# Design review: a nanobody against a Bacteroidota response regulatory domain-containing protein

Target sequence: MSNKDILVIDDSNTNLVLLESLFKSNGYRVSSSTNGREGLESVSKNIPDLIYLDLKMPEVDGFDFIKELRKNKDYKDIPVVILSAISDRETIIRSIELGVVEYLTKPLDIEKIIQLTKNILSR

Starting nanobody, numbered sequentially along the chain: EVQLVESGGGLVQAGGSLRLSCVASGITFGDYAKAWYRQPPGNERDWVATILEGFSAYADSVKGRFTVSRDNAKNTLYLQMNSLEPEDTATYYCWDRARRIWGQGTLVTVSS

All structures and effects on binding described here were computed, and none was tested by experiment.

## 1. A98V

With A98V in CDR3, the nanobody scored far below the starting design. A98 had rested against target V101 and I120, whereas the valine variant could not be placed reliably on the target. The branched side chain may have been hard to accommodate in this particular loop arrangement.

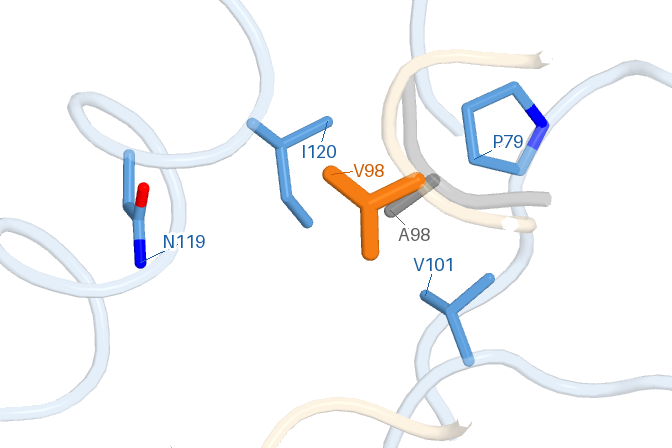
A98V is overlaid on the earlier pose near target P79, V101, N119 and I120, with the old side chain gray, the new one orange and target residues blue. In every panel, a dashed line is a polar contact in that particular model; the text goes by what most predictions agree on, which may be fewer bonds.

## 2. F55Y/W95H/A98W

Combining F55Y in CDR2 with W95H/A98W in CDR3 was expected to give a much weaker binder than the start. Binder F55 had covered target helix residues R89, I92, I93 and I96, W95 had touched target D77, and A98 had met target V101 and I120. No dependable complex emerged. Crowding by tryptophan at 98 was plausible, but no substitution was isolated.

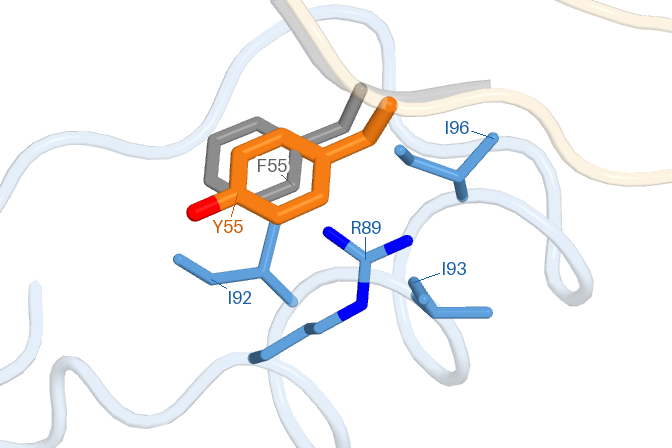
F55Y is shown beside target R89, I92, I93 and I96.

## 3. G54E

G54E in CDR2 scored about level with the start and was not kept. Neither glycine nor glutamate made a lasting contact with the target, which probably explained why the added size and charge mattered little here.

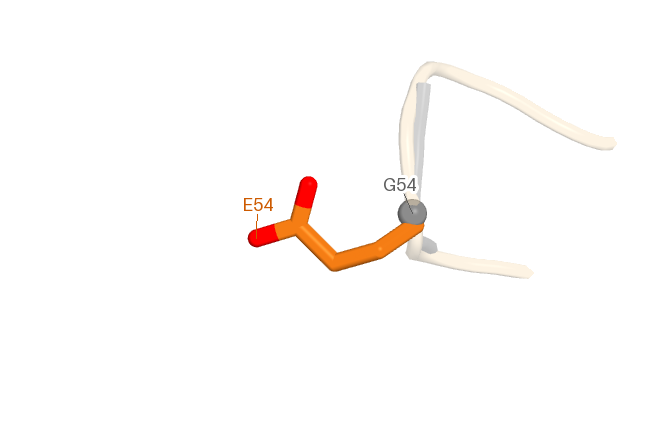
G54E is shown with no target residue near enough to draw.

## 4. D31N/R97A

The variant with D31N in CDR1 and R97A in CDR3 scored far below the start. Binder D31 had only grazed target E102. R97 had formed a salt bridge with target D77, hydrogen-bonded to the backbone of K76 and G99, and lain against R70, G99 and V101. The model gave no reliable placement, suggesting that losing these contacts outweighed any relief of repulsion from R70 in this background, although D31N could have contributed.

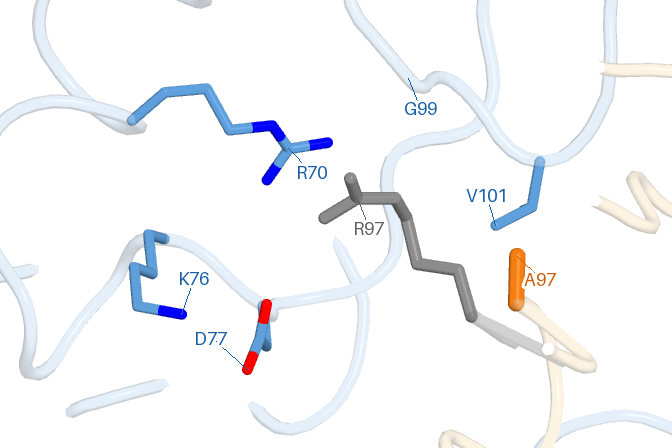
R97A is overlaid on the earlier pose among target R70, K76, D77, G99 and V101.

## 5. F55H

F55H in CDR2 left expected binding essentially unchanged, and phenylalanine was retained. Histidine kept the contacts with target I92 and I93 but gave up R89 and I96. A smaller, more polar ring apparently covered enough of this helix.

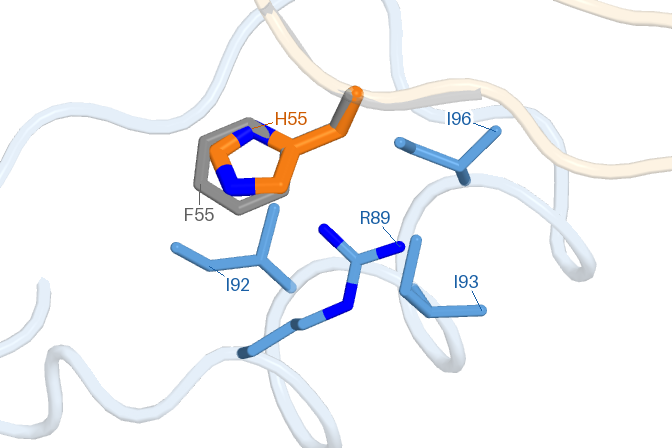
F55H appears alongside target R89, I92, I93 and I96.

## 6. E53Q

The CDR2 variant E53Q was expected to be a stronger binder than the start and became the best design so far. Binder E53 had placed a negative charge beside target E102. Glutamine, similar in size but neutral and able to donate hydrogen bonds, bonded to both E102 and the backbone of target Y103. The gain most likely came from turning a repulsion into a polar match.

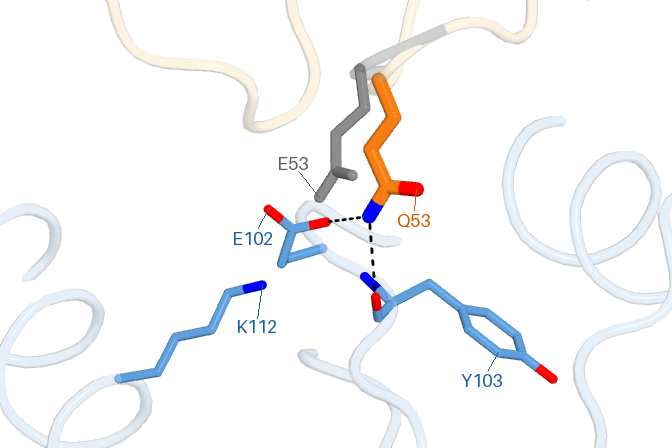
E53Q is shown with target E102, Y103 and K112.

## 7. D31N/L52I

Adding D31N in CDR1 and L52I in CDR2 gave a variant that scored far below the E53Q design. Binder position 31 still only brushed target E102. I52 kept leucine's contacts with target I96 and E102 and added V100. Elsewhere, binder Q53 gained packing against target E102 and binder R100 against target D77, while F55 lost target I93. These contacts did not explain so large a drop.

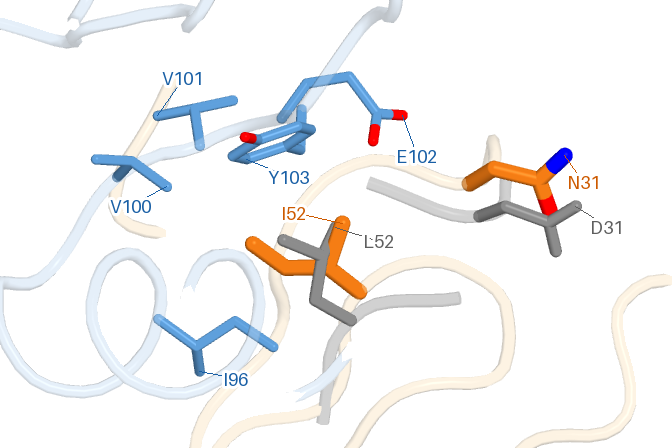
D31N/L52I is shown with target I96, V100, V101, E102 and Y103.

## 8. L52I

L52I alone scored far below the best design so far. Leucine had lain against target I96 and E102, and with isoleucine the binding geometry became uncertain. This substitution was therefore enough to account for the preceding loss. The two side chains are equal in size, so isoleucine's branching nearer the backbone was the likely problem.

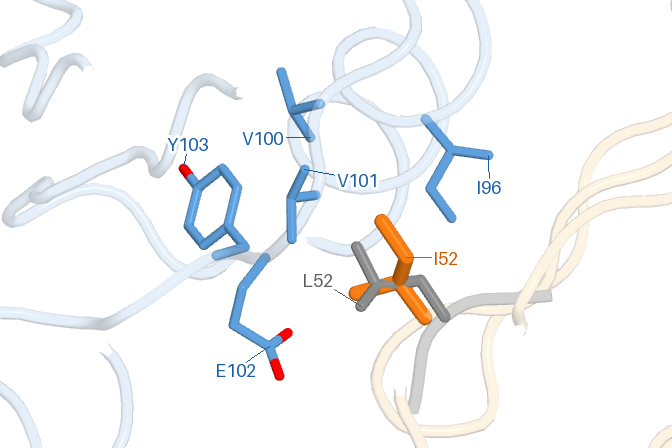
L52I appears beside target I96, V100, V101, E102 and Y103.

## 9. Y32W/L52R/R99Y

Y32W/L52R/R99Y, with a substitution in each CDR, was expected to be a much weaker binder than the E53Q design. Binder Y32 had touched target L116, L52 had met I96 and E102, and R99 had hydrogen-bonded to the backbone of target N119. No trustworthy complex was obtained. A long, charged arginine may have fitted poorly beside target I96, but its effect could not be separated from the others.

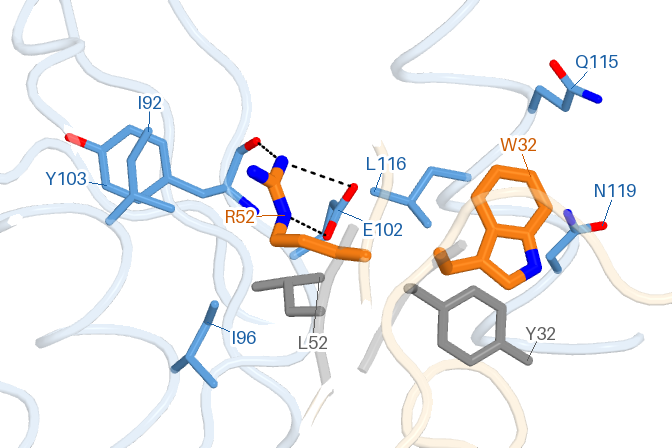
Y32W/L52R is shown with target I92, I96, E102, Y103, Q115, L116 and N119.

## 10. F29L/R97A/A98V

F29L in CDR1 together with R97A/A98V in CDR3 scored far below the best design so far. Binder position 29 had no persistent target contact before or after. A97 merely grazed target V101, leaving arginine's salt bridge and hydrogen bonds unreplaced. V98 met target L116, N119 and I120, where alanine had met V101 and I120, and binder R99 lost its bond to the N119 backbone. The missing polar contacts were a plausible cause.

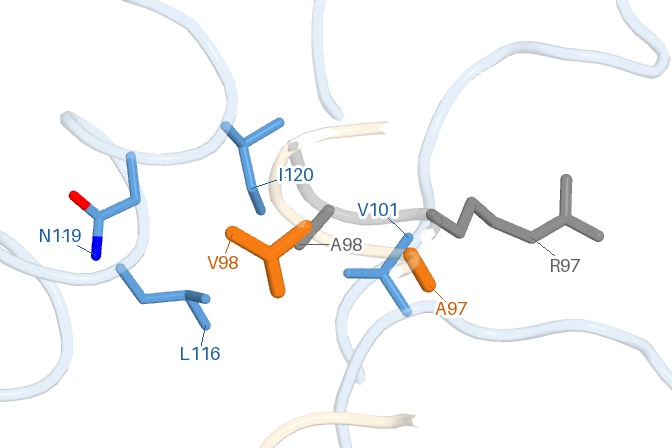
R97A/A98V is shown near target V101, L116, N119 and I120, with the earlier binder overlaid on the new pose.

## 11. R97A

On its own, R97A was expected to make the E53Q design a much weaker binder. The salt bridge to target D77 and the bonds to the K76 and G99 backbone disappeared, leaving a faint touch on V101. The nanobody also moved: its A33 and A98 lost packing against target V101, and F55 lost I93. In this background, arginine appeared to hold the wider interface in position.

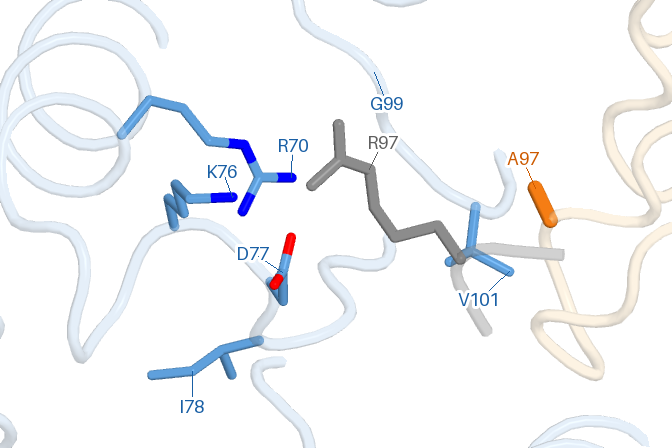
R97A is shown among target R70, K76, D77, I78, G99 and V101.

## 12. F29L/A98V

F29L/A98V scored above the E53Q design, and both substitutions were carried forward. L29, like F29, had no stable target contact. V98 kept target V101 and exchanged I120 for L116 and N119 as the nanobody shifted. Binder Y32 gained packing and a hydrogen bond with target N119. Binder A33 traded its V101 contacts for a backbone hydrogen bond to target E102, while Q53 lost its bond to E102.

A98V had scored poorly in variant 1, so its effect seemed to depend on F29L, E53Q or both. Variant 10 differed from this one only by R97A, which showed that removing arginine alone was still costly.

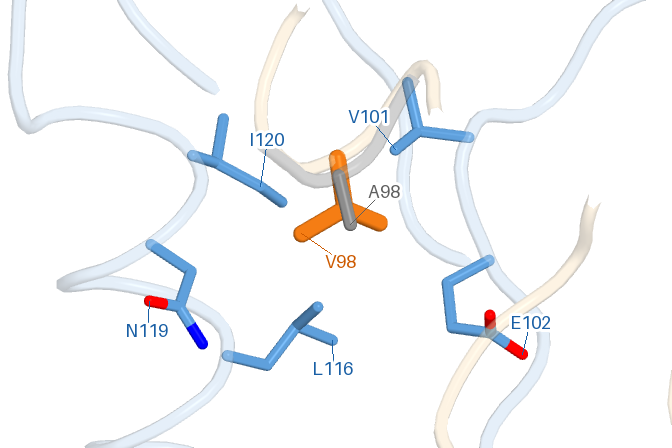
A98V is shown near target V101, E102, L116, N119 and I120, with the earlier binder overlaid on the new pose.

## 13. D31N/G54E/R97A

With D31N/G54E/R97A added, the nanobody was expected to be a stronger binder than variant 12 and became the best design so far. In the shifted pose, binder R97 had already lacked its salt bridge to target D77 while remaining near R70. Alanine removed that repulsion and kept contact with target V101, at the cost of a bond to the G99 backbone. Binder N31 grazed target E102, and E54 made no lasting contact. Binder A33 regained its packing and backbone pairing with V101, and Q53 its bond to E102, while Y32 lost target L116 and N119.

Only D31N/G54E distinguished this sequence from variant 10. One or both apparently made A97 acceptable, though their sparse contacts did not reveal how.

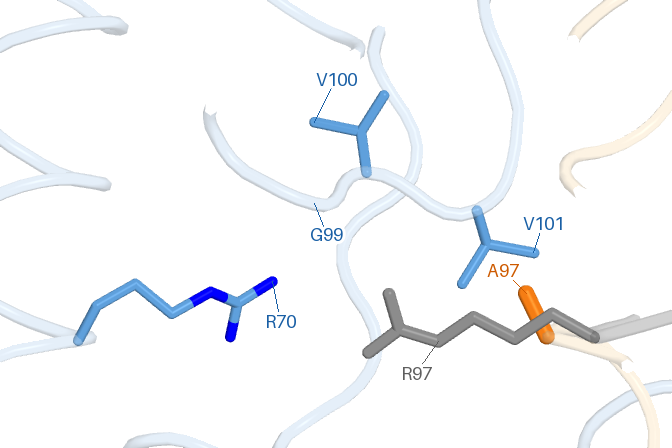
R97A appears with target R70, G99, V100 and V101.

## 14. T50M/S56K/R100T

T50M/S56K in CDR2 with R100T in CDR3 scored far below variant 13. Binder T50 had rested on target I96, S56 had skimmed I93 and I96, and R100 had hydrogen-bonded to the backbone of target I120. The variant found no convincing pose. Extra bulk against the helix or loss of the hydrogen bond could each have contributed.

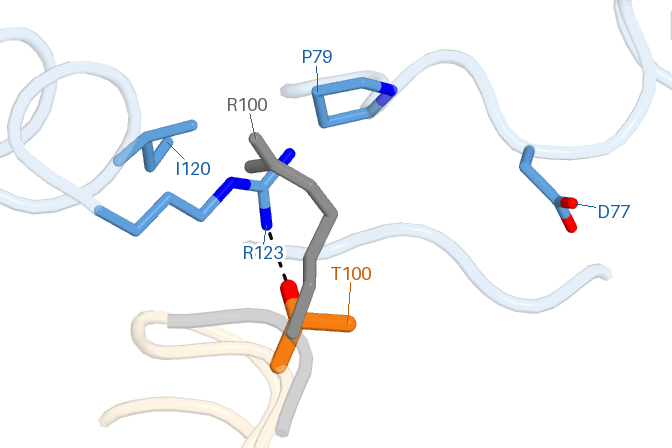
R100T is shown near target D77, P79, I120 and R123.

## 15. L52Y/A97S/R99E

A much weaker binder than the best design so far was expected from L52Y/A97S/R99E. Binder L52 had contacted target I96 and E102, A97 had met V101, and R99 had lightly touched N119 and S122. The new contacts could not be assigned reliably. The result fitted a preference for leucine at 52, although both CDR3 substitutions remained possible causes.

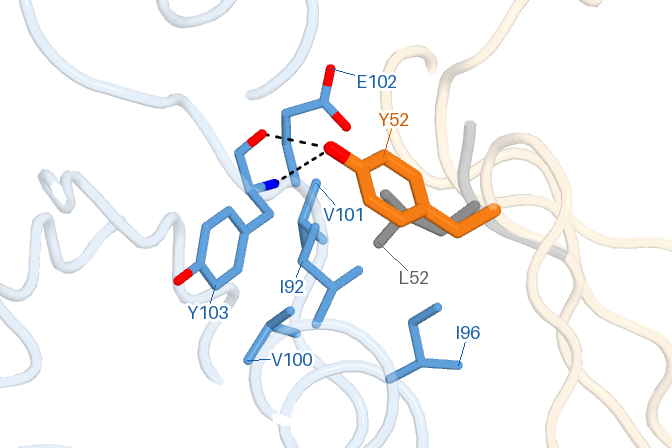
L52Y is shown with target I92, I96, V100, V101, E102 and Y103.

## 16. R99H

R99H in CDR3 scored on a par with variant 13 and was not adopted. Arginine had brushed target N119 and S122, and histidine brushed only N119. Binder V98 gained contact with target V101 while R100 lost its bond to the target I120 backbone, changes that may have offset each other.

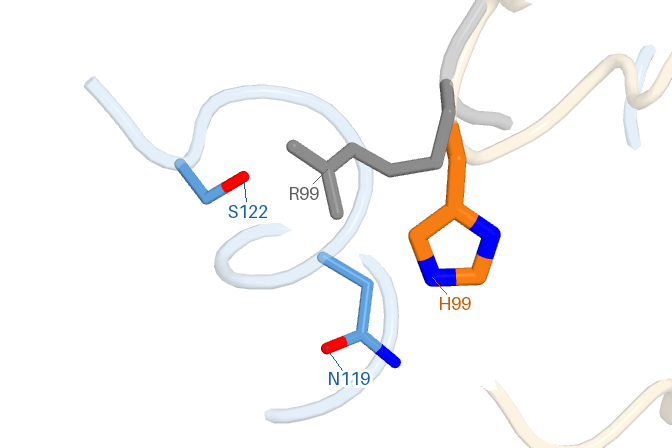
R99H appears beside target N119 and S122.

## 17. A33M/L52W/Q53L

A33M in CDR1 with L52W/Q53L in CDR2 scored far below the best design so far. Binder A33 had paired backbone to backbone with target V101, L52 had lain against I96 and E102, and Q53 had bonded to E102 and the Y103 backbone. The complex could not be modeled with confidence. Leucine cannot form glutamine's side-chain hydrogen bonds, and the larger residues at 33 and 52 may have crowded the target strand, but their separate effects were unresolved.

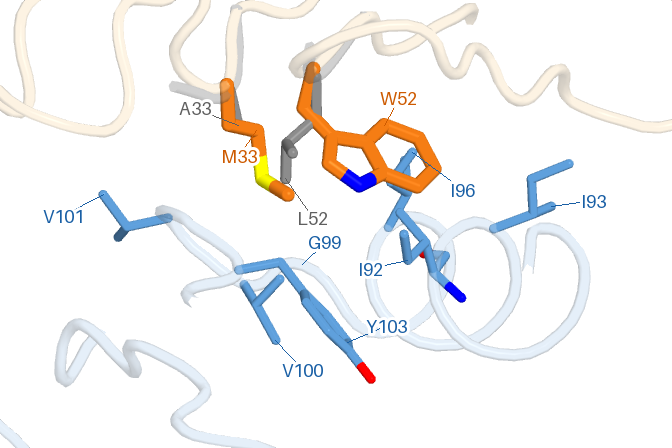
A33M/L52W is overlaid on the earlier pose near target I92, I93, I96, G99, V100, V101 and Y103.

## The final design and what the target favored

Variant 13 was the best overall, carrying F29L/D31N/E53Q/G54E/R97A/A98V. It scored far above the start, and its interface was predicted with confidence.

Final sequence: EVQLVESGGGLVQAGGSLRLSCVASGITLGNYAKAWYRQPPGNERDWVATILQEFSAYADSVKGRFTVSRDNAKNTLYLQMNSLEPEDTATYYCWDAVRRIWGQGTLVTVSS

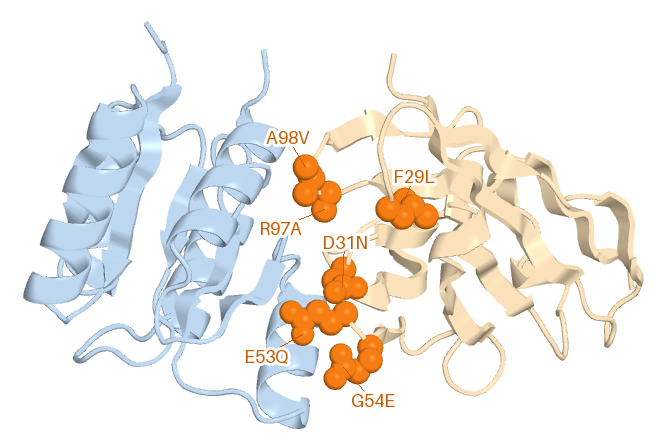
The final complex is shown with the target pale blue, the binder pale orange and the side chains that differ from the start as orange spheres.

The predictions favored a binder that covered the target helix around I92, I93 and I96 with its T50, L52, F55 and A57. Position 55 accepted either a phenylalanine or a histidine ring. Leucine was the residue to keep at 52, since every variant replacing it scored far lower, although only isoleucine was tried alone.

Along the target strand from V101 to Y103, the models favored a small A33 with its backbone paired to V101, and a neutral hydrogen-bonding glutamine at binder position 53. An acid at that position, facing target E102, was best avoided.

In CDR3, the favored arrangement set compact, nonpolar A97 against target V101 and V98 against target N119 and I120, with binder R100 bonded to the I120 backbone and some freedom at 99. R97A and A98V each scored poorly as single substitutions, so the predictions supported keeping them together with L29, N31, Q53 and E54. Combinations that put bulky residues at binder positions 33, 50 or 98 were all disfavored.